# Interface mutations in a minibinder against a Hylemonella lysozyme inhibitor domain

Target, a C-type lysozyme inhibitor domain-containing protein from Hylemonella: MNLKKHILGLMALWLSMPLWARTEQTVNYRCEAVYQPARSVWVRSVDLAHDGNKITEVRIDGVPVYSFNVHGPQVLTALDNERIVFDAQRLSWESDWRGVMQSSGRCERE

Starting binder, 70 residues: SPVSREAFEEYLRFLKFVGRELLSERDYEAAMREYKERIERGEARSYGEAFAILPDIISRFVDEARARAA

Computed backbone of the complex, before any changes:
């Protein structure tokens, strides 16, 4: 009896979590980053998930980055020693790998 | 969300570019050898765990090379 009530209570709590809270829209960008001093071009992807109010997830090259800051149209983050600034209004990419290699380029929304 | 095989493989190519650009040929070969050995030992049980290994190795080799130059 008490176990059934406990299980039903847990199911009710789980079912009461709103399904609409899990509605996210993802916008994908493709950036052509030119690295210096190598002068090599690399295609980098930026994926931004929104919950209708704010950015909830950022992925760089399909890799989730959990430490990011949103400042206006800019997303500032890092992936493995590369600090990245993506600008969704200017459609631009900038990065710095620990002061020894930098990139910049243009992005397109996909 | 977990790291897919496709994302892992694509980012791995980028990491190899980083290693070749920032490390001497000798240090790059040593870094890649260490990476291969750690993977063969089974140190990664997922693409997410494998994903972190090479960046850590490259970062350490870069730090050591810069310390020698200082």
């Amino acid at each position: 009896m008490n176990l059934k009530k406990h299980i039903l209570g847990l199911m009710a709590l789980w079912l009461s979590m709103p399904l609409w809270a899990r509605t996210e829209q993802t916008v994908n960008y493709r950036c052509e980053a030119v690295y210096q001093p190598a002068r090599s071009v690399w295609v980098r992807s930026v994926d931004l998930a929104h919950d209708g109010n704010k950015i909830t997830e950022v992925r760089i090259d399909g890799v989730p980055v959990y430490s990011f800051n949103v400042h206006g149209p800019q997303v500032l983050t890092a992936l493995d020693n590369e600090r990245i600034v993506f600008d969704a209004q200017r459609l631009s990419w900038e990065s710095d790998w620990r002061g020894v290699m930098q990139s910049s380029g243009r992005c397109e929304r996909e | 969300s977990p790291v897919s095989r496709e994302a892992f493989e694509e980012y791995l190519r980028f990491l190899k570019f980083v290693g070749r650009e920032l490390l001497s040929e000798r240090d790059y070969e040593a870094a890649m050898r260490e990476y291969k050995e750690r993977i063969e030992r089974g140190e990664a049980r997922s693409y997410g765990e494998a994903f972190a290994i090479l960046p850590d190795i490259i970062s350490r080799f870069v730090d050591e090379a810069r310390a020698r130059a200082a």

The site spans several target strands and their adjoining loops. It combines a hydrophobic surface (Y35, W42, W97, V100, M101) with charged residues, including R44, D61, D80 and R98. The binder meets it mainly through helices 1 and 3. All structures and binding outcomes here are computed rather than measured. Each candidate is made from, and compared with, the current lead, initially the starting binder.

## 1. V18F/L22I

In helix 1, V18 and L22 both touch target W97 and M101, and L22 also reaches V100. The candidate is predicted to bind worse. F18 adds target Y35, but I22 loses M101 and binder R13 leaves target W42. The bulkier ring may displace the helix, although either mutation could be responsible.

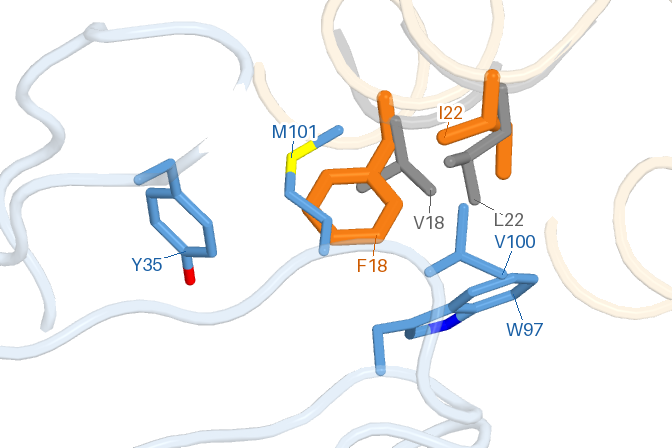
V18F/L22I, with old side chains in gray, new ones in orange, and target Y35, W97, V100 and M101 in blue. The close-ups each come from a single predicted structure, whose polar contacts are dashed; the text follows the consensus of the predictions, so the two can differ.

## 2. Y11Q/P55R

Y11 in helix 1 rests against target L79 and hydrogen-bonds to D80, which P55 in helix 3 also touches. This pair is predicted to bind worse. R55 forms a salt bridge with D80, while Q11 shifts to target D61 and V63, and binder S59 loses its hydrogen bond to target R98. Losing the tyrosine may outweigh the new charge pair.

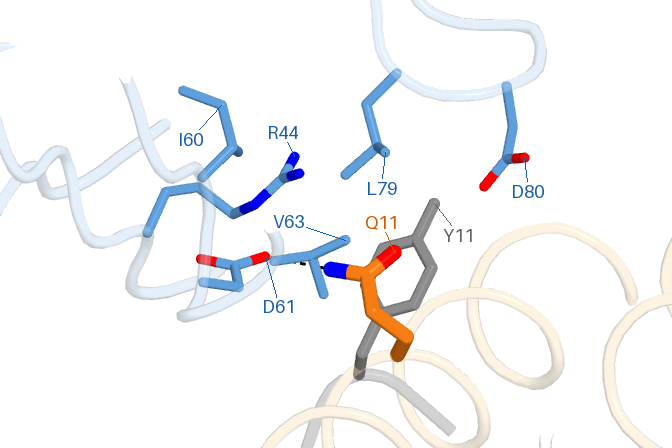
Y11Q beside target D61, V63, L79 and D80.

## 3. F17L/L22R

F17 in helix 1 lies against target Y35, S40, W42 and M101, while L22 covers W97, V100 and M101. Predicted binding is far worse. The binder cannot be placed reliably, so its new contacts are unknown. Removing a ring and adding a charge both plausibly suit this hydrophobic surface poorly.

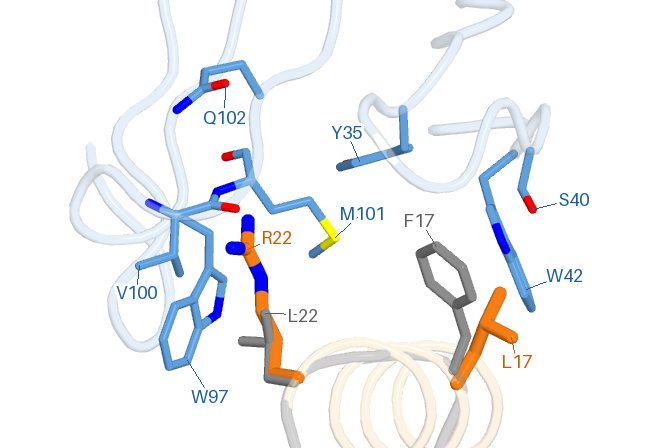
F17L/L22R overlaid on the current lead's pose, with target Y35, W42, W97 and M101.

## 4. Y11K/P55M

Binder Y11 and P55 both contact target D80, the tyrosine through a hydrogen bond. The mutant is predicted to bind worse. K11 makes salt bridges with target D61 and D80 but sits near R44, and M55 reaches target W97. Repulsion from R44 and lost packing against L79 may offset these gains.

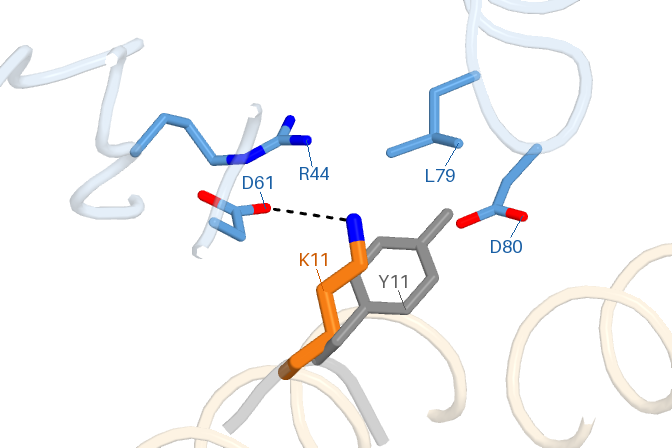
Y11K among target R44, D61, L79 and D80.

## 5. F14S/R66Y

F14 in helix 1 nestles against target Y35, W42 and R44, and R66 in helix 3 touches target V100. This candidate is predicted to bind far worse, and no dependable arrangement emerges. Serine probably leaves the ring's space unfilled, though R66Y may contribute.

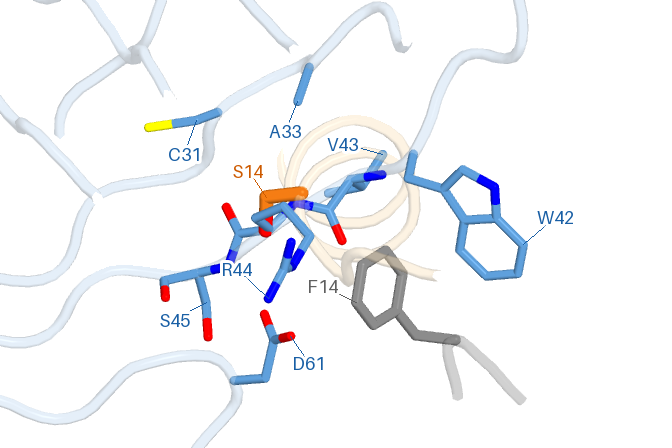
F14S superimposed on the current lead's pose, near target W42, R44 and D61.

## 6. Y11Q/E21I

Binder Y11 contacts target L79 and D80, while E21 in helix 1 touches target M101 and hydrogen-bonds to the backbone of A38. The prediction is for worse binding. Q11 again turns to target D61 and V63, and I21 keeps the packing but cannot make the hydrogen bond. Binder D63 also loses its salt bridge to target R98, so weakened polar anchoring is a likely cause.

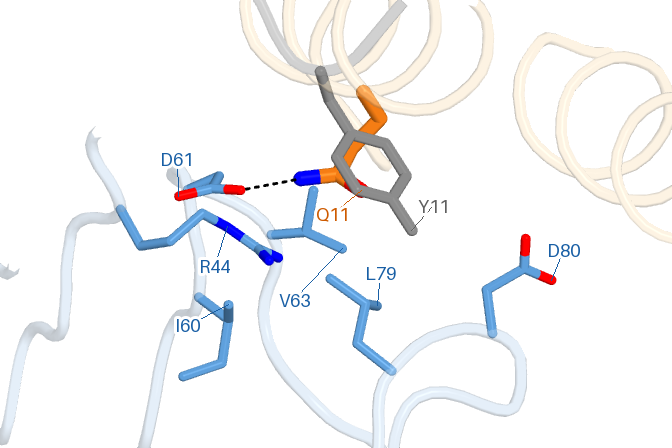
Y11Q with target R44, D61, V63 and D80.

## 7. F14I/E21W

Binder F14 adjoins target Y35, W42 and R44, and E21 meets target A38 and M101. With both replaced, the design is predicted to bind far worse. Its position on the target is uncertain. Branched isoleucine may substitute poorly for a flat ring, and tryptophan may crowd the A38 loop.

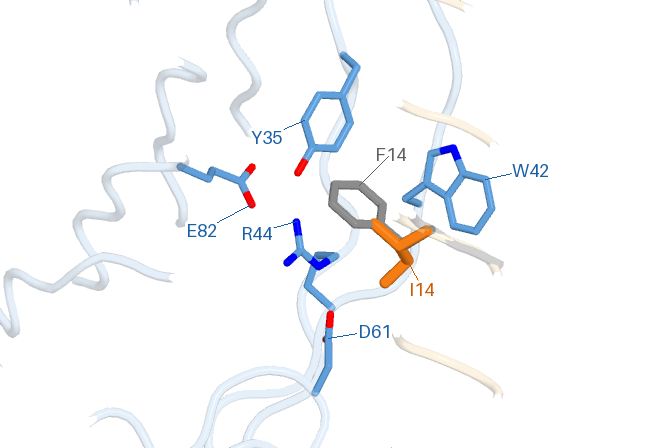
F14I laid over the current lead's pose, with target Y35, W42, R44 and E82.

## 8. F14V/D63L

Binder F14 contacts the target's Y35 and W42 rings, and D63 in helix 3 forms a salt bridge with target R98. Binding is predicted to be far worse, with no trustworthy model of the complex. The pair removes both an aromatic surface and a complementary charge, and either loss could matter.

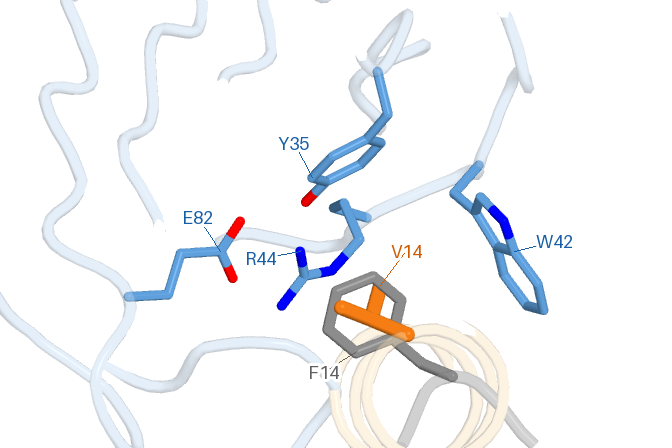
F14V overlaid on the current lead's pose, beside target Y35, W42, R44 and E82.

## 9. F17K/P55M

Binder F17 sits among target Y35, S40, W42 and M101, and P55 touches target D80. The candidate is predicted to bind far worse, and its contacts cannot be assigned. Placing a lysine charge among largely nonpolar groups is probably costly, although its effect is not separated from that of P55M.

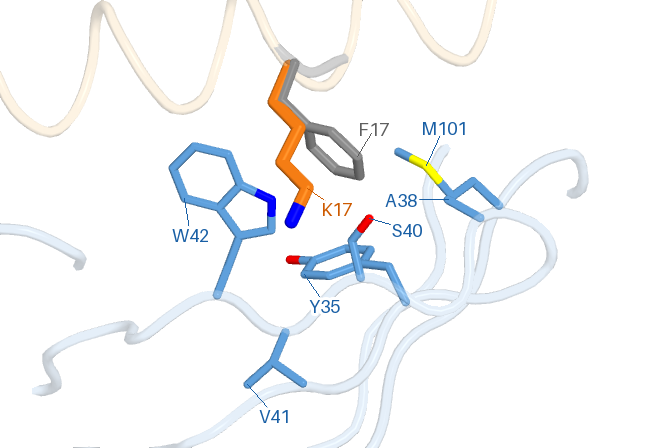
F17K superimposed on the current lead's pose, with target Y35, S40, W42 and M101.

## 10. P55R/S59D

On successive turns of helix 3, P55 touches target D80 and S59 hydrogen-bonds to target R98. This candidate is predicted to bind better and becomes the current lead. R55 forms a salt bridge with D80, while D59 pairs with R98 and hydrogen-bonds to target N81. Target W97 also gains binder L15 as a neighbor and loses V62. Matching the charges of both loops likely helps. P55R also appears in the unsuccessful candidate 2, so it does not guarantee a gain.

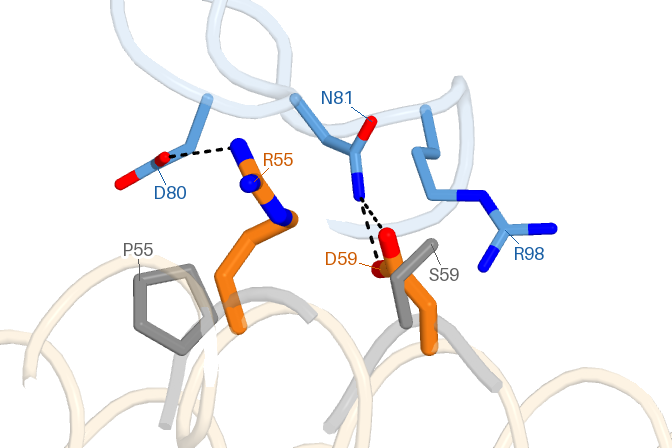
P55R/S59D facing target D80, N81 and R98.

## 11. A7D/F17A

A7 in helix 1 lies against target G62, and F17 against target Y35, S40, W42 and M101. The result is far worse predicted binding, without a reliable placement. Alanine probably leaves a gap, consistent with the other F17 replacements. Aspartate may also fit badly so close to target D61.

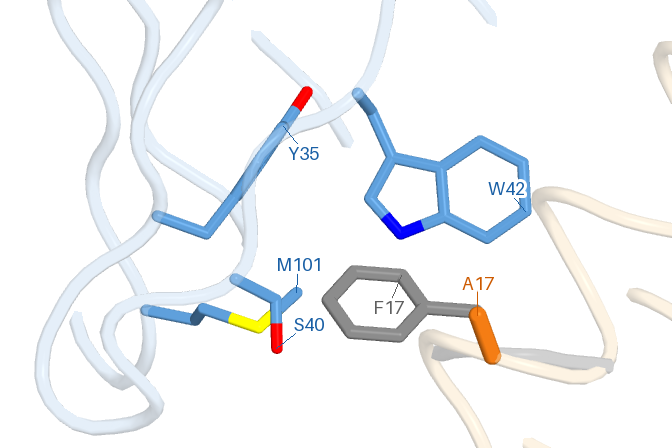
F17A laid over the current lead's pose, near target Y35, S40, W42 and M101.

## 12. Y11I/R13Y

In the current lead, Y11 touches target D61, V63 and L79 and hydrogen-bonds to D80, while R13 leans on target W42. This mutant is predicted to bind far worse. No binding mode is clear. Isoleucine lacks tyrosine's reach and hydroxyl, which may explain part of the loss, but R13Y is not tested separately.

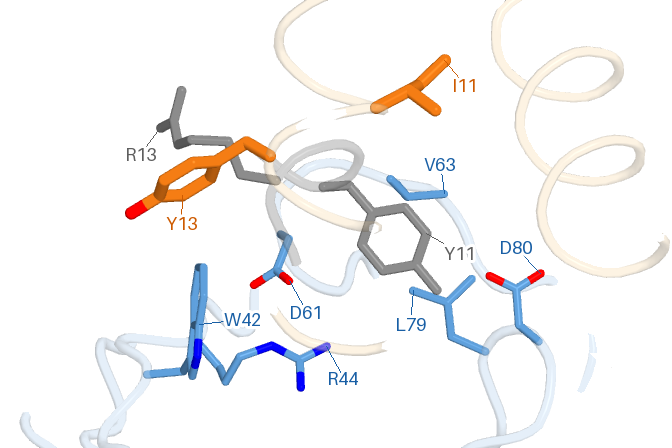
Y11I/R13Y overlaid on the current lead's pose, with target W42, V63, L79 and D80.

## 13. Y11R/D63E

Binder Y11 hydrogen-bonds to target D80, and binder D63 pairs with target R98. The candidate is predicted to bind far worse. R11 and E63 form salt bridges with those same partners, but position 11 no longer touches target L79, and binder L15 leaves target W97. Poorer packing may contribute, though the contacts do not fully explain so large a drop.

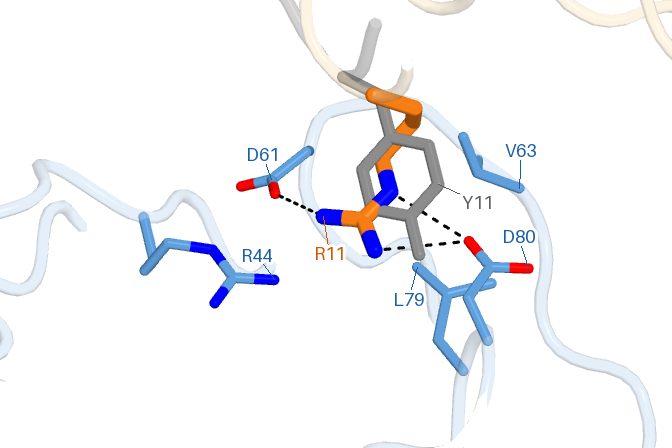
Y11R among target R44, V63, L79 and D80.

## 14. E9R/E10K

In helix 1, E9 has no persistent target contact and E10 only grazes target V43. Predicted binding is better, and both mutations join the current lead. K10 hydrogen-bonds to target S45 and forms a salt bridge with D61, while R9 remains without a steady partner. Reversing the charge beside D61 is a plausible explanation, although R9 could act at longer range.

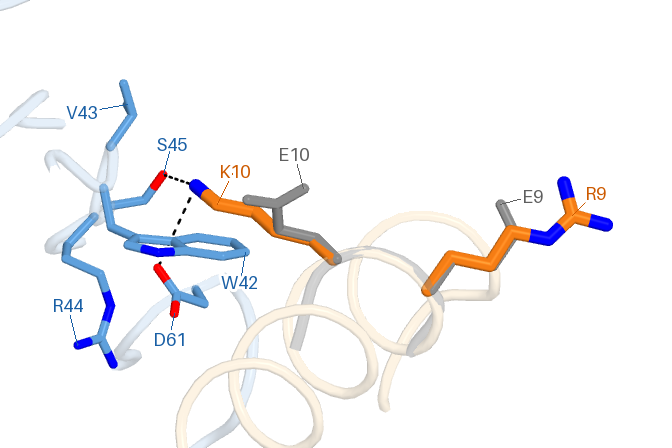
E9R/E10K with target V43, S45 and D61.

## 15. K10V/F14Q

Binder K10 engages target S45 and D61, and F14 now touches target Y35, W42, R44, E82 and W97. The pair is predicted to bind worse. V10 rests on target D61 and V63 without a salt bridge. Q14 keeps W42 and hydrogen-bonds to target E82 and the L79 backbone, which may partly compensate for the lost ring and charge pair.

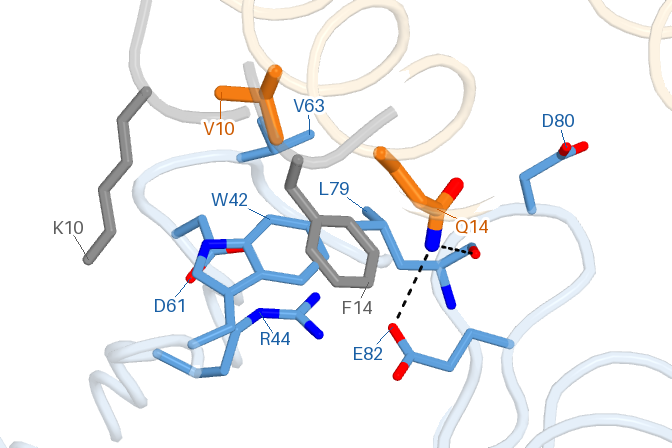
K10V/F14Q beside target W42, D61, L79 and E82.

## 16. R38A/F51L

Binder R38 in helix 2 makes no lasting target contact, and F51 in helix 3 rests on target V63. The candidate is predicted to bind better and becomes the current lead. The new alanine likewise has no steady partner, and L51 only brushes V63. Elsewhere, binder S1 gains a hydrogen bond to target E57, and binder F17 reaches target A38. Contacts at the mutated positions do not explain the improvement.

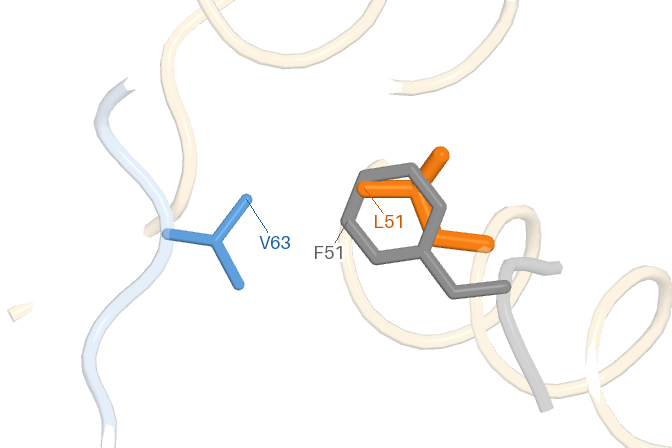
F51L next to target V63.

## The resulting design

The best design carries E9R/E10K/R38A/F51L/P55R/S59D and is predicted to bind far better than the starting binder.

Final sequence: SPVSREAFRKYLRFLKFVGRELLSERDYEAAMREYKEAIERGEARSYGEALAILRDIIDRFVDEARARAA

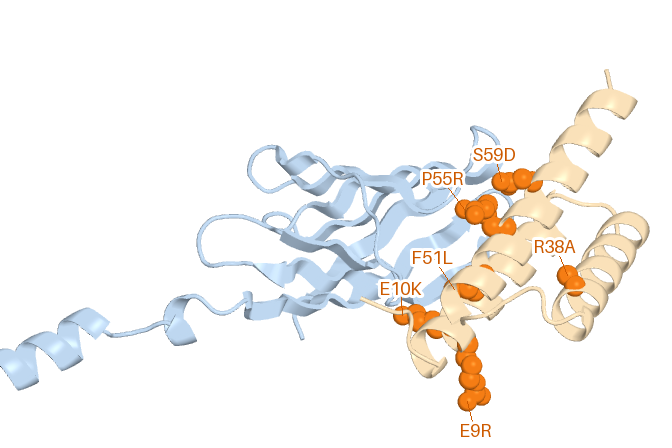
The whole complex, with the target in pale blue, the binder in pale orange and the mutated side chains as orange spheres.

## What this target wants from a binder

The predictions favor keeping the aromatic face of binder helix 1: F14 and F17 against target Y35 and W42, and Y11 lying on target L79 while hydrogen-bonding to D80. Beside them, the aliphatic V18 and L22 cover the surface around target W97.

Around this core, the predictions favor complementary charges: binder K10 opposite target D61, R55 opposite D80, and D63 opposite R98. Binder D59 hydrogen-bonds to target N81, although its salt bridge to R98 is absent from the final model. Binder position 51 does not appear to need a ring.

The main change to avoid is trading a core aromatic for a smaller, polar or charged side chain. Every candidate that replaces Y11, F14 or F17 is predicted to bind worse, even when new salt bridges or hydrogen bonds form. Because all mutations come in pairs, these preferences are inferred from recurring patterns and modelled contacts.